# Substitutions in a minibinder against riboflavin synthase

Target, riboflavin synthase from Actinomycetes: MQGHIDGTATLLTVTPGGAWRVLRFSLPPEAAPLVTDKGSIAVDGVSLTVSAISPAEAPEQWFEVSLIPETLAATTLGGRAIGDRVNIETDILARHVERMLALRGVAEARA

Starting minibinder: SLHHNPAPFRLLREYFIALFLIVKQRPGISKRVIKAVGRAIINRFGGVDDSILDRIEKDMLKRFPNDKDKVRRFFNIVR

Computed backbone of the complex, before any changes:
Amino acid sequence: MQGHIDGTATLLTVTPGGAWRVLRFSLPPEAAPLVTDKGSIAVDGVSLTVSAISPAEAPEQWFEVSLIPETLAATTLGGRAIGDRVNIETDILARHVERMLALRGVAEARA
Amino acid sequence: SLHHNPAPFRLLREYFIALFLIVKQRPGISKRVIKAVGRAIINRFGGVDDSILDRIEKDMLKRFPNDKDKVRRFFNIVR
């Protein structure tokens, strides 16, 4: 039993950027179409803005978030180590919009 | 009402942002499909007039300053 519209991700890299940190996570294949540059994603329940995303043709899909010190201090994300697994939740609105686009795309192709 | 209640307005705006970002990331989606989905979103809320759409477009032009032409084109399609 298990579908997961959401999934798990692995922390791949941590890059300091002055006072903030850039965290890069793996992006599971089922979530990749629902995650966009400048879109929303929740990581371990923390709602974040995607600051960078892998090109569509990249063999390993990834996304990045930039975390300010307040978020690092206030959440478990500040204590994460490379290799750690996190839960991800794609934007529920993006999932709904993607479904609408997919259904209309099928209808147009069959016409 | 969308004019007086910020919660449904914010939700409608977030739907439009989601559609815009997907469309921007996938340039092969036809204008016909984009319009159909945009109109379906509008119809779910009811009471969406041109002034509401103008407000959302204005907000999105501010939010995506490097994509202003794309935002304008997107709203031309959806209207």
């Amino acid at each position: 039993m298990q579908g997961h519209i959401d999934g798990t991700a692995t922390l791949l890299t941590v890059t300091p950027g002055g006072a903030w940190r850039v965290l890069r996570f793996s992006l599971p294949p089922e979530a990749a179409p629902l995650v966009t540059d400048k879109g929303s994603i929740a990581v371990d329940g923390v709602s974040l803005t995607v600051s960078a995303i892998s090109p569509a043709e990249a063999p390993e899909q990834w996304f990045e978030v930039s975390l300010i010190p307040e978020t690092l201090a206030a959440t478990t994300l500040g204590g994460r180590a490379i290799g750690d697994r996190v839960n991800i939740e794609t934007d529920i609105l993006a999932r709904h919009v993607e479904r609408m686009l997919a259904l209309r795309g099928v209808a147009e192709a069959r016409a | 009402s969308l004019h007086h209640n910020p919660a449904p307005f914010r939700l409608l705006r977030e739907y439009f942002i989601a559609l815009f970002l997907i469309v921007k990331q996938r340039p092969g989606i036809s204008k016909r499909v984009i319009k159909a989905v945009g109109r379906a979103i509008i119809n779910r809320f009811g009471g969406v007039d041109d002034s509401i759409l103008d407000r959302i477009e204005k907000d999105m032009l501010k939010r995506f300053p490097n994509d202003k032409d794309k935002v304008r084109r997107f709203f031309n399609i959806v209207r």

All structures and binding effects described here were predicted by computer, not measured in experiments.

## Mutant 1

Binder Leu19, which lay against target Val97 and Leu101, was changed to Phe, and Ala40, which grazed target Met100, to Asp. Here the pair raised predicted binding, and the mutant became the working design. Phe19 touched only Val97, while Asp40 formed a salt bridge with target Arg104. That charge pair plausibly helped, although the substitutions were not tested apart.

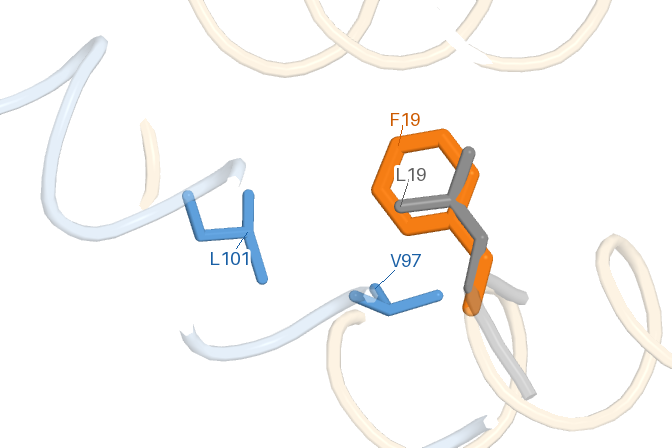
Leu19 to Phe beside target Val97 and Leu101, with the old side chain gray, the new one orange and target residues blue. Each close-up shows one of several predicted models, with close polar atoms joined by dashes; only those that persist from model to model count as bonds in the text.

## Mutant 2

Binder Ile22, resting on target Ala94 and Val97, became Trp, and Asp40, paired with target Arg104, became Glu. In short, binding was likely much worse. No reliable bound arrangement emerged, so contacts could not explain the loss.

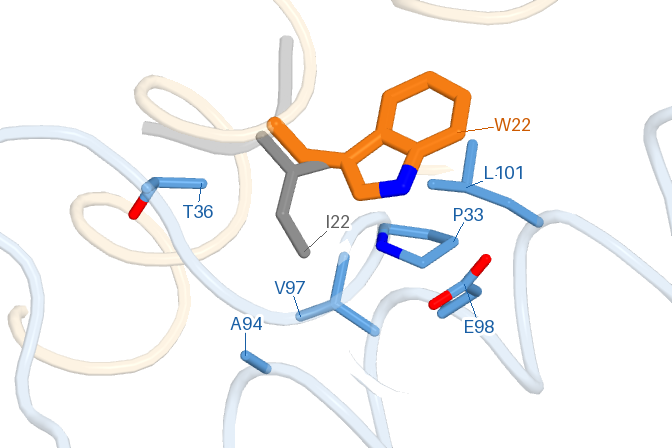
Ile22 to Trp among target Thr36, Ala94, Val97 and Leu101.

## Mutant 3

The binder substitutions were Leu21 to Gln, Arg26 to Glu and Ile29 to Leu. On the target, the leucine had touched Thr36 and Lys38, the arginine Glu98, and the isoleucine Leu101. The prediction classed this mutant as strongly affinity-reducing. Its placement was uncertain, but replacing the salt bridge to Glu98 with like charges may have contributed.

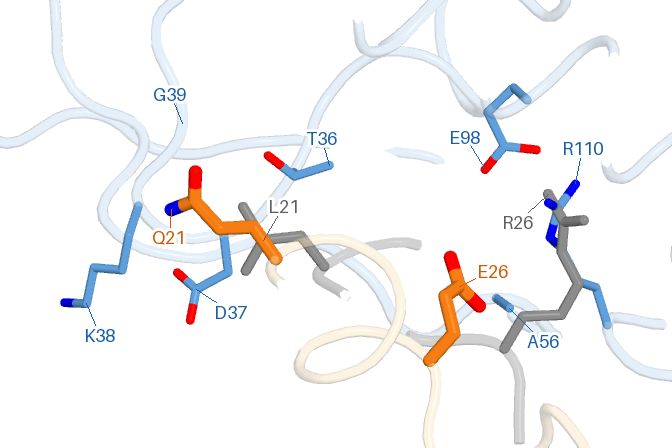
Leu21 to Gln and Arg26 to Glu, with target Thr36, Lys38 and Glu98.

## Mutant 4

Binder Leu11, against target Leu93, became Ser, and Val33, against target Arg104 and Glu108, became Thr. Here the substitutions lowered predicted binding. Thr33 hydrogen-bonded to Glu108, but Ser11 made no lasting contact, and binder Gln25 lost its bond to the backbone of target Val35. Serine was probably too small and polar to cover Leu93.

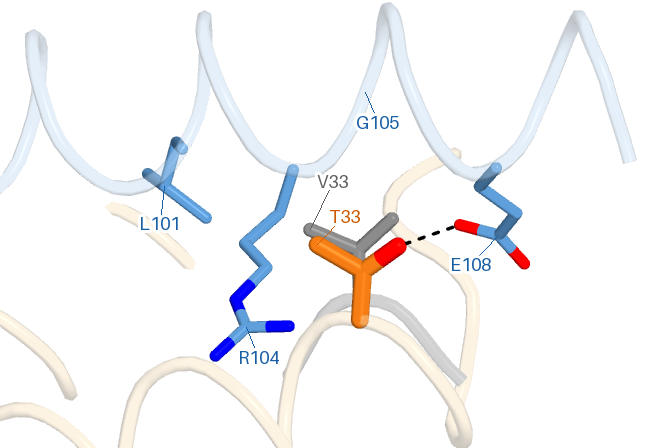
Val33 to Thr near target Arg104 and Glu108.

## Mutant 5

Ala18, in the binder's first helix, touched target Leu93 and Ala94 and was changed to Thr. The result, briefly, was likely better binding, and Thr18 joined the working design. It kept the same partners, so its slightly larger side chain may simply have filled the space more snugly.

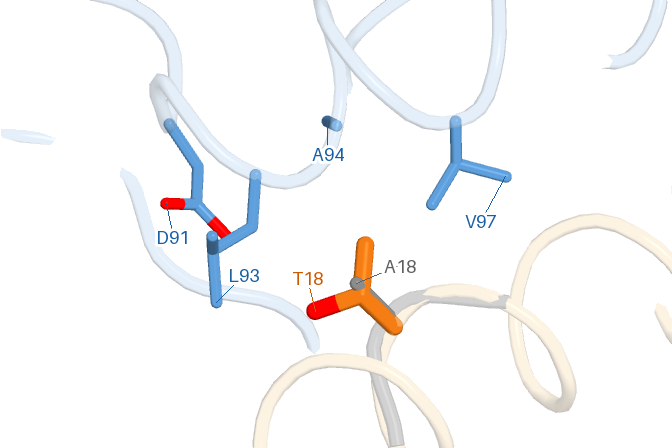
Ala18 to Thr beside target Leu93 and Ala94.

## Mutant 6

This mutant changed binder Tyr15 to Phe, Ile22 to Trp and Gln25 to Met. Tyr15 had hydrogen-bonded to target His96, Ile22 had contacted target Ala94, Val97 and Glu98, and Gln25 had bonded to the target backbone at Val35 and Asp37. Its computed classification was strongly affinity-reducing. The complex could not be modelled with confidence. Loss of the hydrogen-bonding groups and crowding by tryptophan were both possible causes.

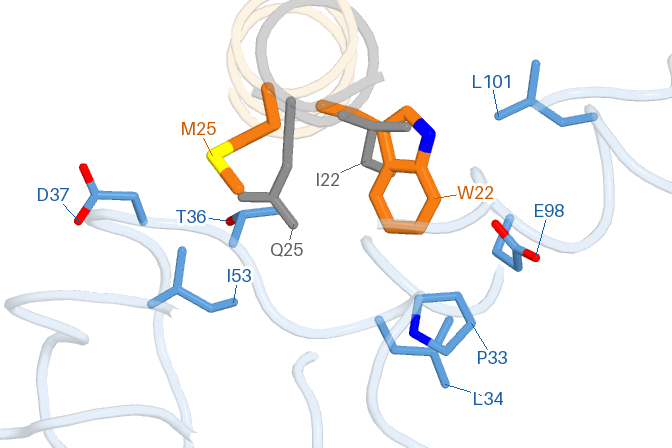
Ile22 to Trp and Gln25 to Met near target Thr36, Asp37 and Glu98.

## Mutant 7

Binder Tyr15 became Val, Ile22 became Ser and Ile29 became Tyr. The original side chains had together covered a target helix from Leu93 to Leu101. Here predicted binding fell sharply. Tyr29 still met Leu101, but Val15 kept only Leu93, losing target His96 and Met100, and Ser22 merely brushed its neighbors. The two smaller residues probably left hydrophobic surface uncovered.

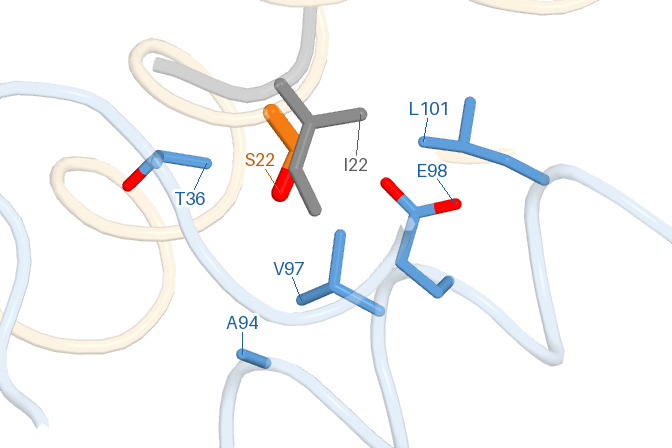
Ile22 to Ser among target Thr36, Val97, Glu98 and Leu101.

## Mutant 8

Binder Leu21, against target Thr36 and Lys38, became Met; Lys24, near the like charge of Lys38, became Ala; and Arg32, salt-bridged to target Glu108, became Lys. In short, much weaker binding was expected. Met21 traded Lys38 for target Asp37, Ala24 had no stable partner, and Lys32 scarcely reached Glu108. Binder Gln25 lost both backbone bonds, and binder Phe64 left Lys38. These losses apparently outweighed any relief of repulsion.

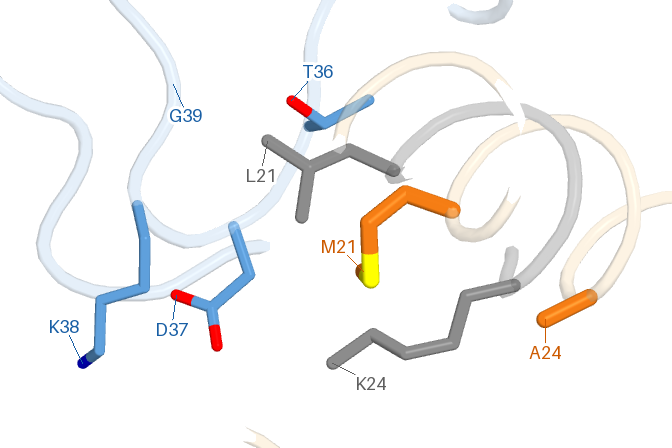
Leu21 to Met and Lys24 to Ala beside target Thr36, Asp37 and Lys38.

## Mutant 9

Binder Thr18, seated on target Leu93 and Ala94, was changed to Lys. The model placed this substitution in the strongly affinity-reducing class. Lys18 gained a salt bridge to target Asp91 but lost Ala94, and binder Phe64 parted from target Lys38. A long, charged side chain seemed ill suited to a site that had accepted alanine and threonine.

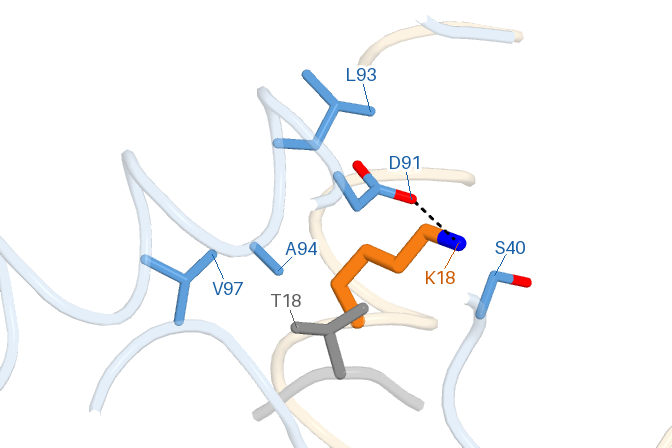
Thr18 to Lys with target Asp91, Leu93 and Ala94.

## Mutant 10

Binder Leu11 and Tyr15, both on target Leu93, became Met and Asn, respectively, while Leu21, on target Thr36 and Lys38, became Thr. Here the substitutions greatly lowered computed binding. No dependable complex was obtained, though shortening positions 15 and 21 might have removed too much packing.

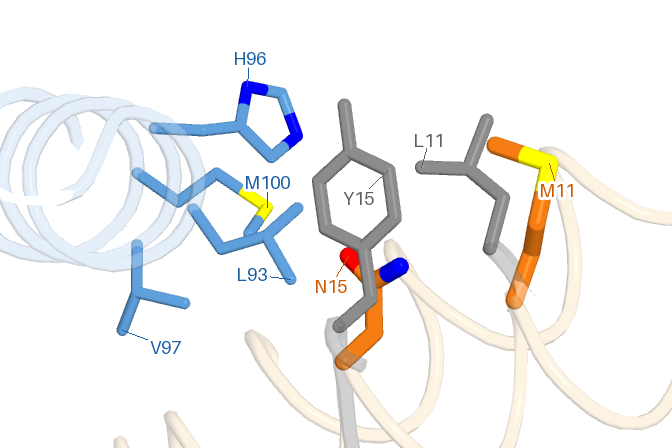
Tyr15 to Asn and Leu11 to Met near target Leu93, His96 and Met100.

## Mutant 11

Binder Glu14, which only skimmed target Leu93, became Asp, and Phe19, by now touching both target Val97 and Leu101, reverted to Leu. Put briefly, binding was likely worse. Both positions kept their partners, so the contacts offered no clear explanation, although the result was consistent with a better fit for the aromatic ring.

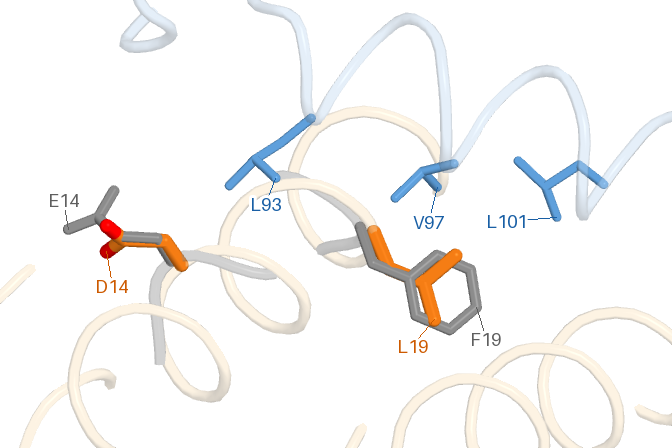
Phe19 to Leu and Glu14 to Asp, with target Leu93, Val97 and Leu101.

## Mutant 12

The binder substitutions were Leu11 to Tyr, Tyr15 to Lys and Leu21 to Asn. The first two sites had shared target Leu93, and the third had met target Thr36 and Lys38. The mutant was predicted to be strongly affinity-reducing. It could not be positioned reliably, perhaps because charged and polar groups now faced surfaces suited to nonpolar packing.

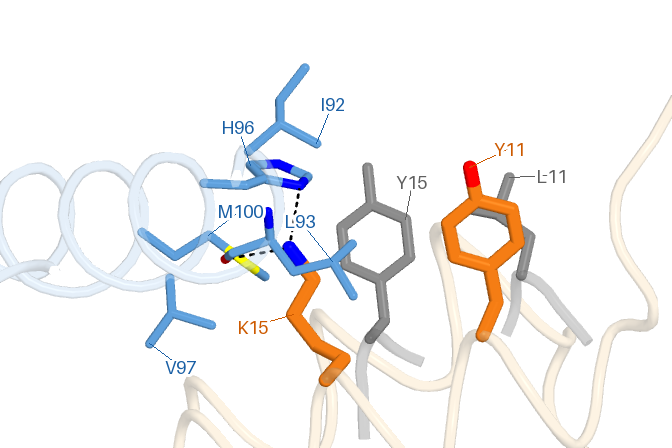
Tyr15 to Lys and Leu11 to Tyr near target Leu93, His96 and Met100.

## Mutant 13

Binder Glu14, at the edge of target Leu93, became Arg; Ile22, on target Ala94, Val97 and Glu98, became Phe; and Val33, on target Arg104 and Glu108, became Ile. Here predicted binding rose, and all three entered the working design.

Arg14 lay against Leu93 and formed a salt bridge with target Asp91. Phe22 spanned target Leu34, Thr36, Ala94, Val97 and Leu101, while Ile33 kept the valine's partners. Binder Arg26 also gained a hydrogen bond to the backbone of target Pro33. Both the charge pair and the ring's wider reach could have helped, but neither was isolated.

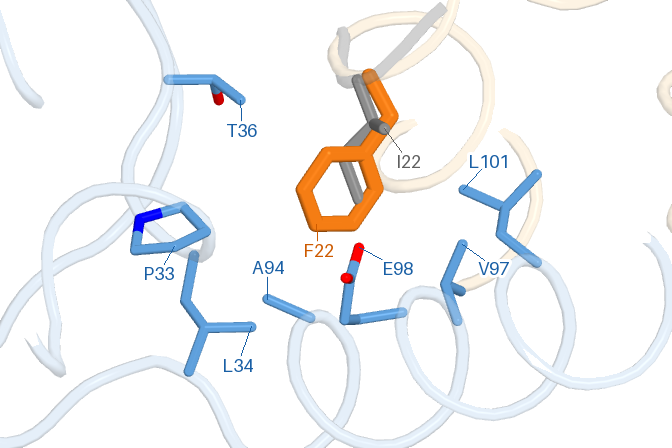
Ile22 to Phe among target Leu34, Thr36, Ala94, Val97 and Leu101.

## Mutant 14

Asp40, the partner of target Arg104 in the binder's second helix, was changed to Ile. In short, binding was likely far worse. Ile40 settled on target Met100, which binder Tyr15 no longer touched. This single substitution suggested that the salt bridge was worth more than the hydrophobic contact that replaced it.

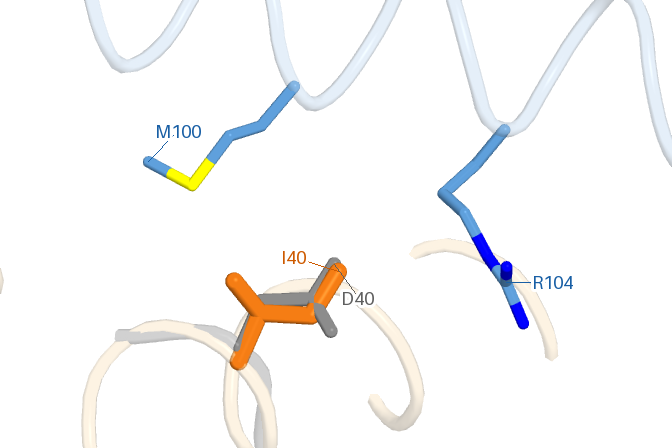
Asp40 to Ile with target Met100 and Arg104.

## Mutant 15

Binder Leu21, against target Thr36 and Lys38, became Gln, and Asp67, a loop residue just reaching Lys38, became Glu. The computed class was strongly affinity-reducing. Glu67 found no steady partner. Gln21 left Lys38 and bonded to the backbone of target Asp37, while binder Gln25 lost both of its backbone bonds. The new glutamine may have displaced its neighbor.

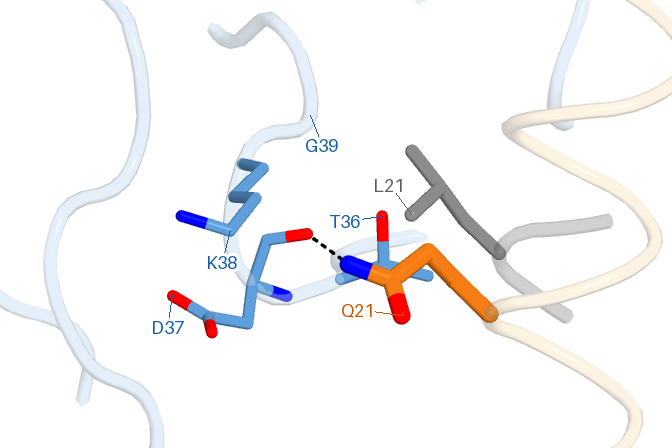
Leu21 to Gln beside target Thr36, Asp37 and Lys38.

## Mutant 16

Binder Phe19, on target Val97 and Leu101, became Trp, and Gln25, bonded to the target backbone at Val35 and Asp37, became His. Here modelled binding dropped steeply. With no trustworthy structure the cause remained open, but tryptophan may have been too bulky, or histidine unable to reproduce the amide's bonds.

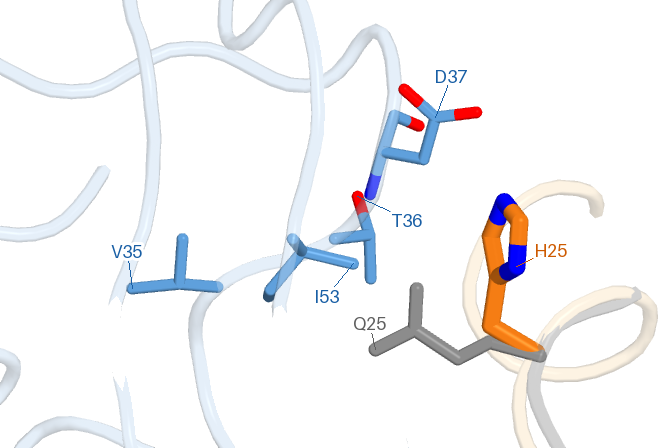
Gln25 to His, laid onto the working design's pose, near target Val35, Thr36, Asp37 and Ile53.

## What the target wants from a binder

Mutant 13 was the best design, with a confidently modelled interface and far better predicted binding than the start. It carried the new residues Arg14, Thr18, Phe19, Phe22, Ile33 and Asp40.

Final sequence: SLHHNPAPFRLLRRYFITFFLFVKQRPGISKRIIKAVGRDIINRFGGVDDSILDRIEKDMLKRFPNDKDKVRRFFNIVR

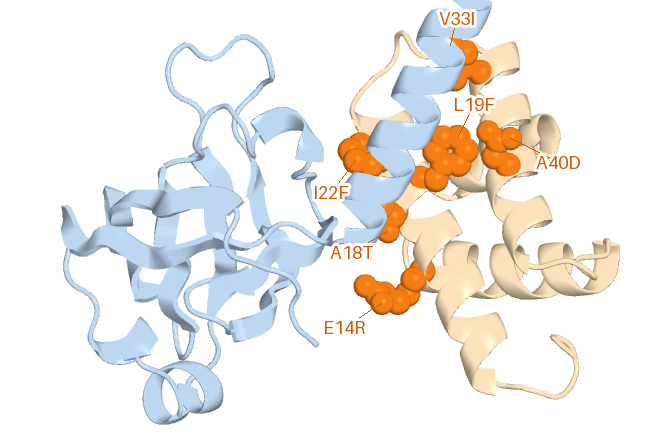
The final complex, with the target pale blue, the binder pale orange and side chains that differ from the start as orange spheres.

The predictions favored hydrophobic cover for target Leu93, Val97, Met100 and Leu101, supplied by binder Leu11 and the rings of Tyr15, Phe19 and Phe22, with a compact Thr18 among them. At the target's Val35 to Lys38 segment, they favored binder Leu21 for packing and Gln25 for backbone hydrogen bonds. Around this core, binder Arg14, Arg26 and Asp40 complemented the charges of target Asp91, Glu98 and Arg104.

Single substitutions argued against lysine at binder position 18 and isoleucine at 40. Combined substitutions argued, less directly, against tryptophan or serine at 22, charge reversal at 26, and replacing Leu11, Tyr15, Leu21 or Gln25. Overall, the predictions favored new polar contacts that left the core packing and backbone bonds largely in place.